Interviewer: The target is a DUF1858 domain-containing protein.
Target sequence: MKVTEKTTLKKILNKKNVEEILAKNGVPCLSCPMAQFEIDKLEIGEVCKMYDLDLEKILKELNLPDGRRVKNNG
Starting nanobody: QVQLVETGGGLVQAGGSLRLSCAASGSTVSKLTIGWFRQAPGKEREFVATIFWRSGSTYYADSVKGRFTISRDNGKNMVYLQMHSLKPEDTAIYYCAARKPLLGTSASDFAYWGQGTQVTVSS

In silico complex, binder last:
Amino acid sequence: MKVTEKTTLKKILNKKNVEEILAKNGVPCLSCPMAQFEIDKLEIGEVCKMYDLDLEKILKELNLPDGRRVKNNG
Amino acid sequence: QVQLVETGGGLVQAGGSLRLSCAASGSTVSKLTIGWFRQAPGKEREFVATIFWRSGSTYYADSVKGRFTISRDNGKNMVYLQMHSLKPEDTAIYYCAARKPLLGTSASDFAYWGQGTQVTVSS
């Protein structure tokens, strides 16, 4: 699945290993209790505008091949 | 900037009803999550209810569930708190507040606040 500015946070969370990417880029906690009321409809582009985040960087990182999501040294 | 103005407070007998309104204005207000807090004398502000910006979902403090309803008029940036079955312990200054998406229900999560409107419930 290709992630765009219109992709909902819930759909992004269906991808493997995305939570670290989101957190290091400043996206607020998506597993916290109140987030569950918002992630179905809230789009990544909307979050980036509201929090002044680098949408293009986030989209690039989210669209990297999933099969290579193995942490080095970790 | 965002401005929030509450109206609709007043004196009401226990068991009565009251509707509070929050008029929101500003260039980004249409993309904020709006909530209500209240502060009784000698107590800290406590969360009452919120309506989430994008989804329109609502969430309530346990103390008001089933008695209060929060709603939004999308065309006019108005948020309402309909209060039924009011009790003397609902007496407080009621504040409209706004926050960015994906935050919680603590007062510190809300960046914008109205001036408050007094609700007094007589026994």
């Amino acid at each position: 699945m290709k992630v765009t500015e219109k992709t909902t946070l819930k759909k992004i969370l269906n991808k493997k290993n995305v939570e670290e990417i989101l957190a290091k880029n400043g996206v607020p906690c998506l597993s916290c209790p109140m987030a569950q009321f918002e992630i179905d409809k809230l789009e990544i582009g909307e979050v980036c505008k509201m929090y002044d985040l680098d949408l293009e960087k986030i989209l690039k990182e989210l669209n990297l091949p999933d099969g290579r999501r193995v942490k080095n040294n970790g | 900037q965002v401005q929030l103005v509450e109206t609709g407070g007043g004196l009401v007998q226990a068991g009565g009803s009251l509707r509070l309104s929050c008029a929101a204005s500003g260039s980004t207000v249409s993309k904020l999550t709006i909530g209500w807090f209240r502060q009784a004398p000698g107590k800290e502000r406590e969360f009452v209810a919120t309506i989430f910006w994008r989804s329109g979902s609502t969430y309530y403090a346990d103390s008001v569930k089933g008695r209060f309803t929060i709603s939004r008029d999308n065309g006019k940036n108005m948020v309402y708190l309909q209060m039924h079955s009011l009790k003397p312990e609902d007496t407080a200054i009621y504040y409209c507040a706004a926050r960015k998406p994906l935050l919680g229900t603590s007062a510190s999560d809300f960046a914008y606040w109205g001036q408050g409107t007094q609700v007094t419930v007589s026994s």
Whether each version binds is a computed prediction, drawn from modelled complexes of the two proteins, not a measurement.

Interviewer: Counting residues straight along each chain, the first candidate carries S57N in CDR2 and L103G and G104A in CDR3. Would these edits leave the nanobody binding the target any differently from the current lead, the starting design?

Designer: Yes, far more weakly, by prediction, so the starting design stays in front. The contacts don't explain so large a drop. S57 rests against the target's F37, and N57 instead hydrogen-bonds to F37's backbone. Positions 103 and 104 make only marginal contacts before and after, while the neighbouring L102 loses its contact with the target's A35.

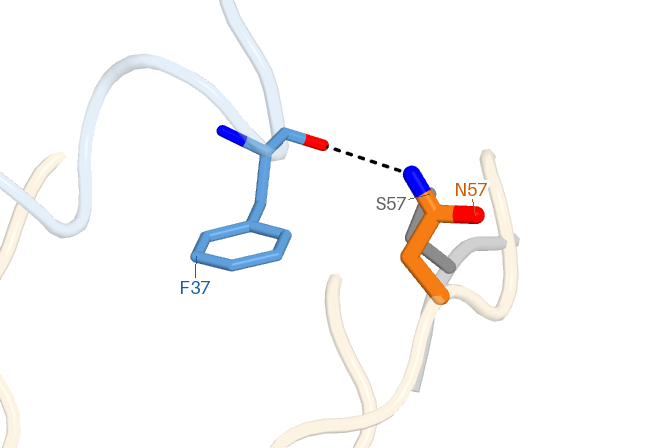
S57N near the target's F37, with the old side chain in gray, the new one in orange and the target's residue in blue. In every panel, a dashed line is a polar contact in that particular model; some don't hold up in repeat predictions, and the text doesn't count them.

Interviewer: The next candidate pairs Y59W, in CDR2, with R99S, at the start of CDR3. Tell me whether they affect how the nanobody binds.

Designer: They seem to: predicted binding weakens greatly, and the current lead holds. W59 still covers the target's M34 and F37, as Y59 does. R99, though, forms a salt bridge with the target's E38, and S99 has no steady contact. Losing a positive charge beside that acid probably hurts, but the two edits aren't separated.

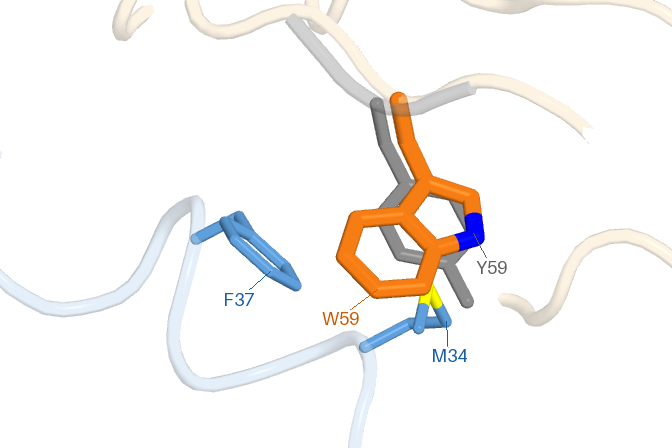
Y59W beside the target's M34 and F37.

Interviewer: Now S55I in CDR2, with K100F and G104L in CDR3. True or false: this candidate is a weaker binder of the target?

Designer: True, it is predicted to be much weaker, and the lead is unchanged. S55 hydrogen-bonds to the backbone of F37 and touches K41; K100 hydrogen-bonds to the backbone of M50 and lies against Y51. The model finds no dependable placement for the new side chains, so there are no new contacts to read. One likely factor is that neither isoleucine nor phenylalanine can make a side-chain hydrogen bond.

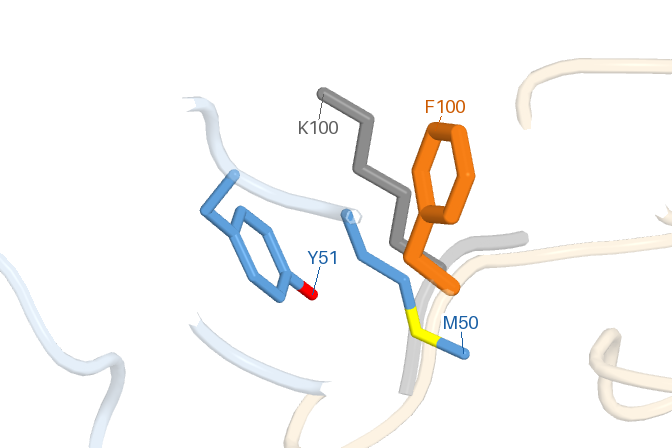
K100F near the target's M50 and Y51.

Interviewer: Next come K31R in CDR1 and F52Y and R54I in CDR2. After these edits, how well does the nanobody bind?

Designer: Probably less well than before, so the starting design remains the lead. R31 behaves like K31, touching M50 with its positive charge close to the target's K49. Y52 keeps F52's contacts with F37 and E38. The visible loss is at 54: arginine forms salt bridges with E43 and E46, while isoleucine holds on only to K41 and L42. An uncharged side chain can't pair with those acids, which may be the cost.

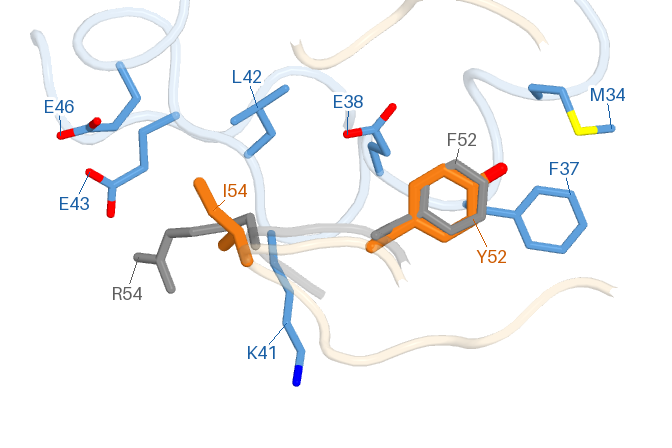
R54I and F52Y among the target's M34, F37, E38, K41, L42, E43 and E46.

Interviewer: F52Y returns, this time with R54A. Does this candidate bring about stronger binding than the current lead?

Designer: No, binding is predicted to weaken, and the lead stands. A54 loses both salt bridges and merely grazes K41. Y52 now meets E38 and L42 instead of F37 and E38. Nearby, W53 lets go of L42 and E46, and S55 loses its hydrogen bond to F37's backbone; T33 gains one to E38. Alanine is probably too small and too neutral to do arginine's work, though F52Y may share the blame.

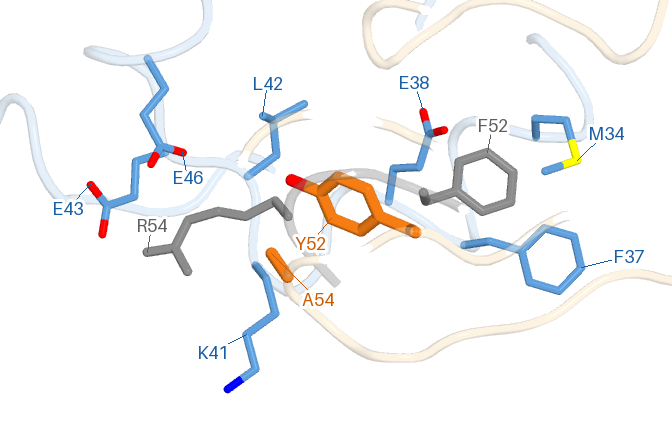
F52Y and R54A with the target's M34, F37, E38, K41, L42, E43 and E46.

Interviewer: The next candidate has L32W in CDR1 and R99K in CDR3. If both went in, would the complex be more or less stable?

Designer: More stable, by prediction, so this candidate becomes the current lead. W32 lies against M50, as L32 did, and its larger surface may cover that methionine better. K99 keeps the positive charge but only brushes E38, without the salt bridge. The gain belongs to the pair; nothing here isolates either edit.

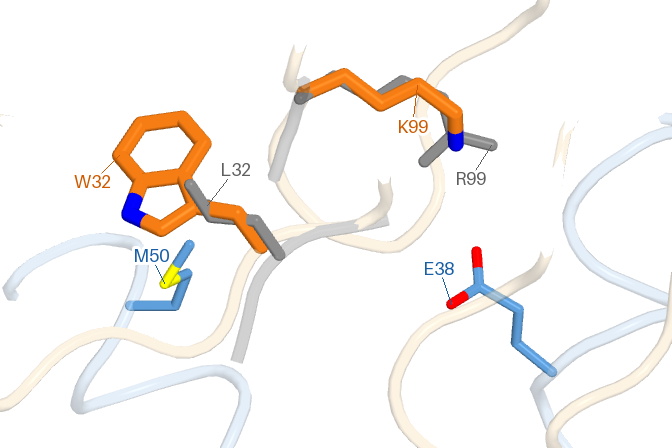
R99K and L32W near the target's E38 and M50.

Interviewer: On that lead, take W32L in CDR1 and S55D in CDR2. Would the nanobody bind any differently?

Designer: Yes, much more weakly, according to the prediction, and the lead keeps W32 and S55. L32 only grazes M50. D55 has no steady contact, so the hydrogen bond to F37's backbone and the touch on K41 both vanish. Those lost contacts probably matter, but the shares can't be divided.

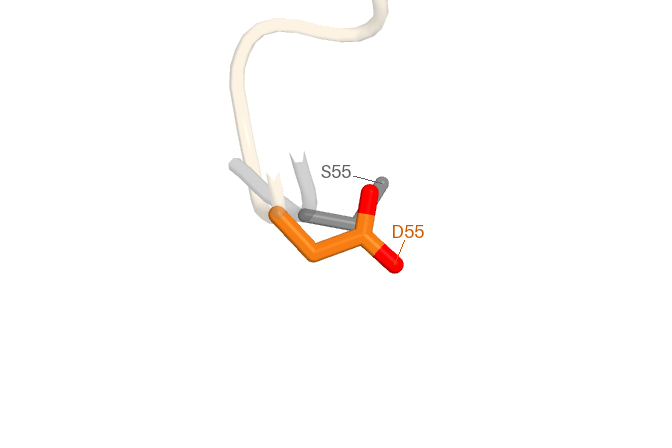
S55D, with the old nanobody laid onto the new pose; no target residue is close enough to be drawn.

Interviewer: Two CDR1 edits next, V29Q and S30A. Tell me whether they affect binding.

Designer: They don't appear to: predicted binding is about the same, and the lead is kept as it was. Neither residue has a steady contact with the target, before or after, which probably explains the indifference.

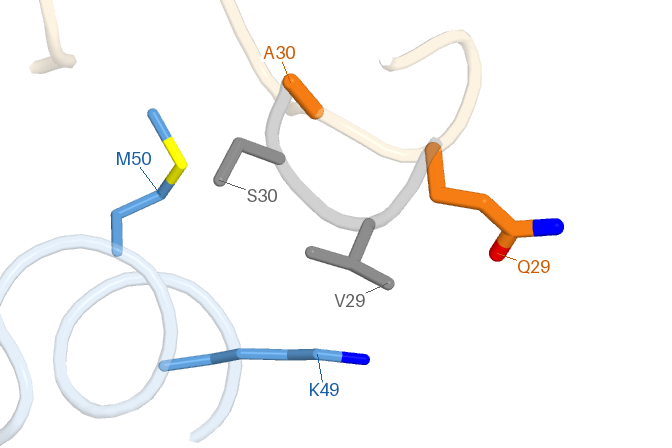
V29Q and S30A, with the target's K49 and M50.

Interviewer: Now V29A in CDR1, Y59L in CDR2 and G104P in CDR3. True or false: they make the nanobody a weaker binder?

Designer: True, it is expected to be weaker, and the current lead stays. The contacts don't say why. L59 touches the same M34 and F37 as Y59, position 29 still touches nothing steadily, P104 grazes M34 just as G104 did, and F52 even gains a contact with M34.

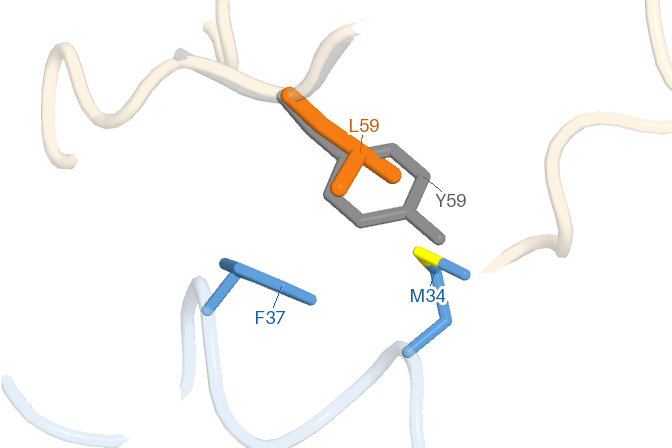
Y59L beside the target's M34 and F37.

Interviewer: Two CDR3 edits follow, K100F and L102I. After them, how well does the nanobody bind?

Designer: Probably far less well than before, so neither is carried forward. L102 is the most deeply engaged residue, touching L9, P28, L30, A35, L42 and V47, with its own backbone hydrogen-bonded to E38. K100 holds M50's backbone and lies against M50 and Y51. With both changed, the model gives no reliable placement. Phenylalanine can't replace lysine's hydrogen bond, but how much L102I adds is unknown.

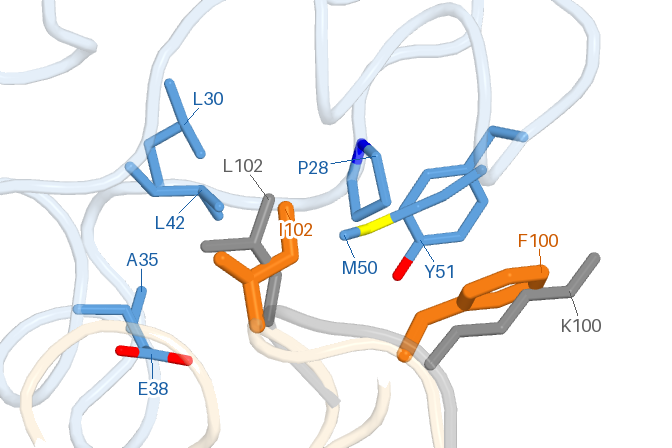
L102I and K100F among the target's P28, L30, A35, E38, L42, M50 and Y51.

Interviewer: Next, S55W in CDR2 with K100L in CDR3. Does that bring stronger binding than the current lead?

Designer: No, binding is predicted to weaken greatly, and the lead is untouched. Again the new side chains have no trustworthy pose. Both edits remove a side chain that hydrogen-bonds to the target's backbone, S55 at F37 and K100 at M50. Tryptophan is also far bulkier than serine, so crowding is a plausible problem.

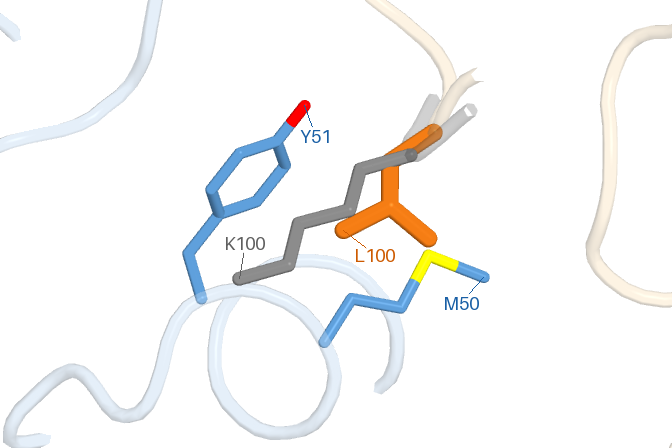
K100L near the target's M50 and Y51.

Interviewer: Now S30N and K31G in CDR1, with F52M in CDR2. Would the complex be more or less stable?

Designer: More stable, by prediction, and this candidate becomes the current lead. M52 keeps F52's contacts with F37 and E38, while N30 and G31 just graze M50. S57 gains a hydrogen bond to F37's backbone, and R54 gives up its salt bridge with E43 but keeps the one with E46. Glycine also removes a positive charge that sat near K49 in the starting design, which may help. The three edits share the credit.

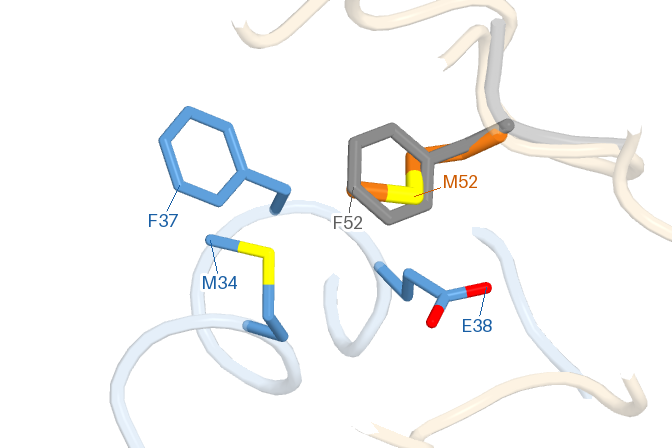
F52M beside the target's M34, F37 and E38.

Interviewer: The next candidate takes M52Y in CDR2, with L103S and S106G in CDR3. Would it bind any differently from the current lead?

Designer: Yes, more weakly, the prediction says, so M52 stays. The contacts don't account for it. Y52 still meets F37 and E38, R54 regains E43 and touches E46, and P101 adds Y51. The one listed loss is T105's contact with M34. S103 makes the same faint contacts as L103, and position 106 has none that are steady.

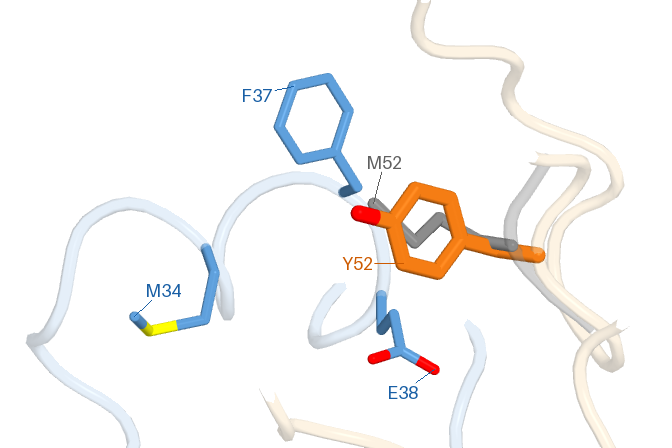
M52Y beside the target's M34, F37 and E38.

Interviewer: S55Q in CDR2 and L103I in CDR3 come next. Tell me whether they affect how the nanobody binds.

Designer: They seem to: predicted binding weakens greatly, and the lead holds. Neither new side chain gets a dependable pose. Glutamine can hydrogen-bond, as serine does, but it is longer, so size may be the difficulty at 55. L103 only skims M34 and Y51, and its share is unclear.

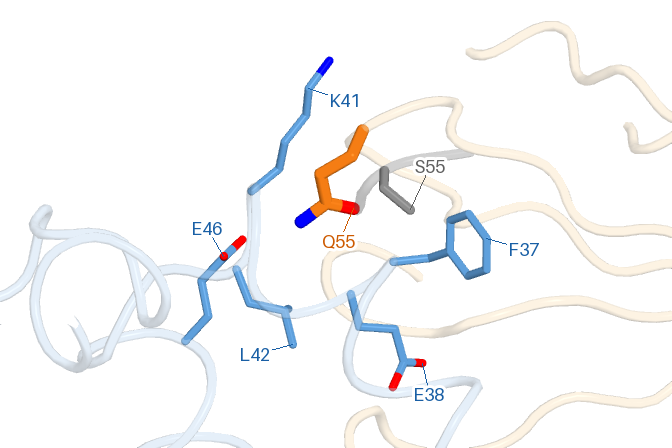
S55Q near the target's F37, E38, K41, L42 and E46.

Interviewer: Now N30S in CDR1 with M52Y in CDR2. True or false: this makes a weaker binder?

Designer: True, a much weaker one by prediction, and the current lead stays. Y52 shifts from F37 and E38 to E38 and L42. W53 loses L42 and E46, and R54 loses L42. New polar contacts appear, from T33 and K99 to E38 and from R54 to E43, but they evidently don't compensate in the prediction. S30 swaps a faint touch on M50 for one on E46.

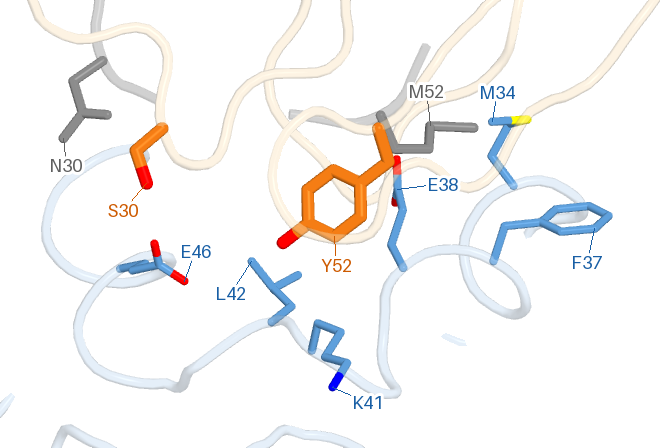
M52Y and N30S with the target's M34, F37, E38, K41, L42 and E46.

Interviewer: Next, W32Q in CDR1 with R54I and S55G in CDR2. After these edits, how well does the nanobody bind?

Designer: Probably far less well than before, so the lead is unchanged. Q32 loses M50, I54 loses the salt bridge with E46, and G55, having no side chain to hydrogen-bond, only grazes K41. W53 and P101 also lose L42, and S57 loses its hydrogen bond to F37's backbone. Three contact residues change at once, so the damage can't be divided.

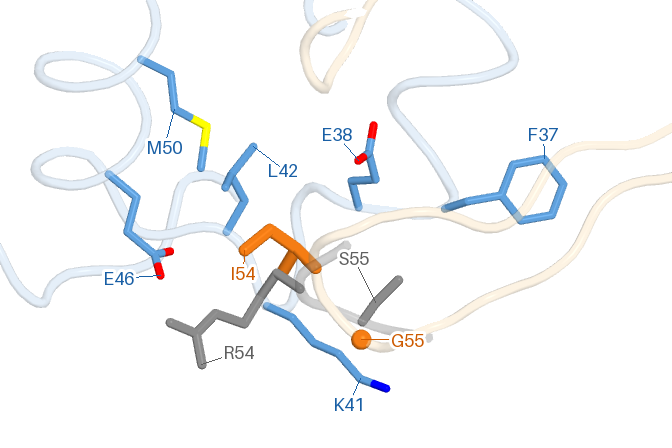
R54I and S55G among the target's F37, E38, K41, L42, E46 and M50.

Interviewer: Which design is the overall best, then?

Designer: The current lead, which carries S30N, K31G, L32W, F52M and R99K and is predicted to bind far better than the starting design.
Final design: QVQLVETGGGLVQAGGSLRLSCAASGSTVNGWTIGWFRQAPGKEREFVATIMWRSGSTYYADSVKGRFTISRDNGKNMVYLQMHSLKPEDTAIYYCAAKKPLLGTSASDFAYWGQGTQVTVSS

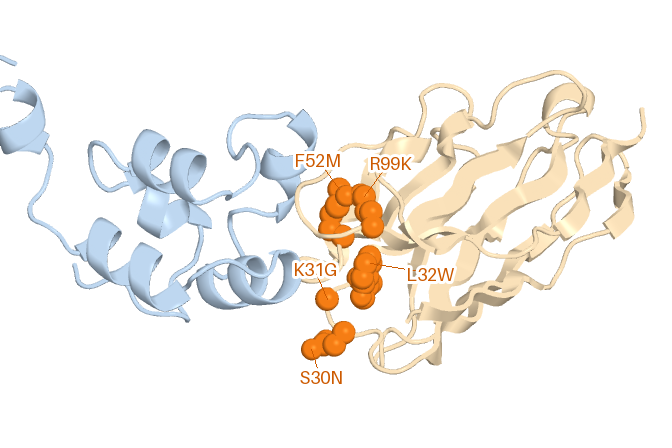
The whole final complex, with the target in pale blue, the nanobody in pale orange, and the side chains that differ from the start as orange spheres.

Interviewer: So what does this target want from a binder?

Designer: The predictions favor a greasy core ringed by specific polar contacts. At the core, L102 fills the pocket formed by L9, P28, L30, A35, L42 and V47; its only replacement, isoleucine, came with K100F and fared badly. Around it, keep a small hydrogen-bonding serine at 55: isoleucine, aspartate, tryptophan, glutamine and glycine all sit in much weaker candidates. Keep lysine at 100, where phenylalanine and leucine do no better, and arginine at 54, facing the target's acids.

Position 32 favors a broad aromatic against M50, and position 52 a flexible, nonpolar methionine against F37 and E38; every candidate with tyrosine at 52 is weaker. Tyrosine at 59 is the safe choice over M34 and F37. At 99, lysine is tolerated in place of arginine, while serine appears only in a much weaker candidate. Position 29 seems free to vary, at least to glutamine.

Avoid bulk or a negative charge at 55, and the loss of positive charge at 54 or 100. Since every candidate combines edits, these are leanings, not isolated effects.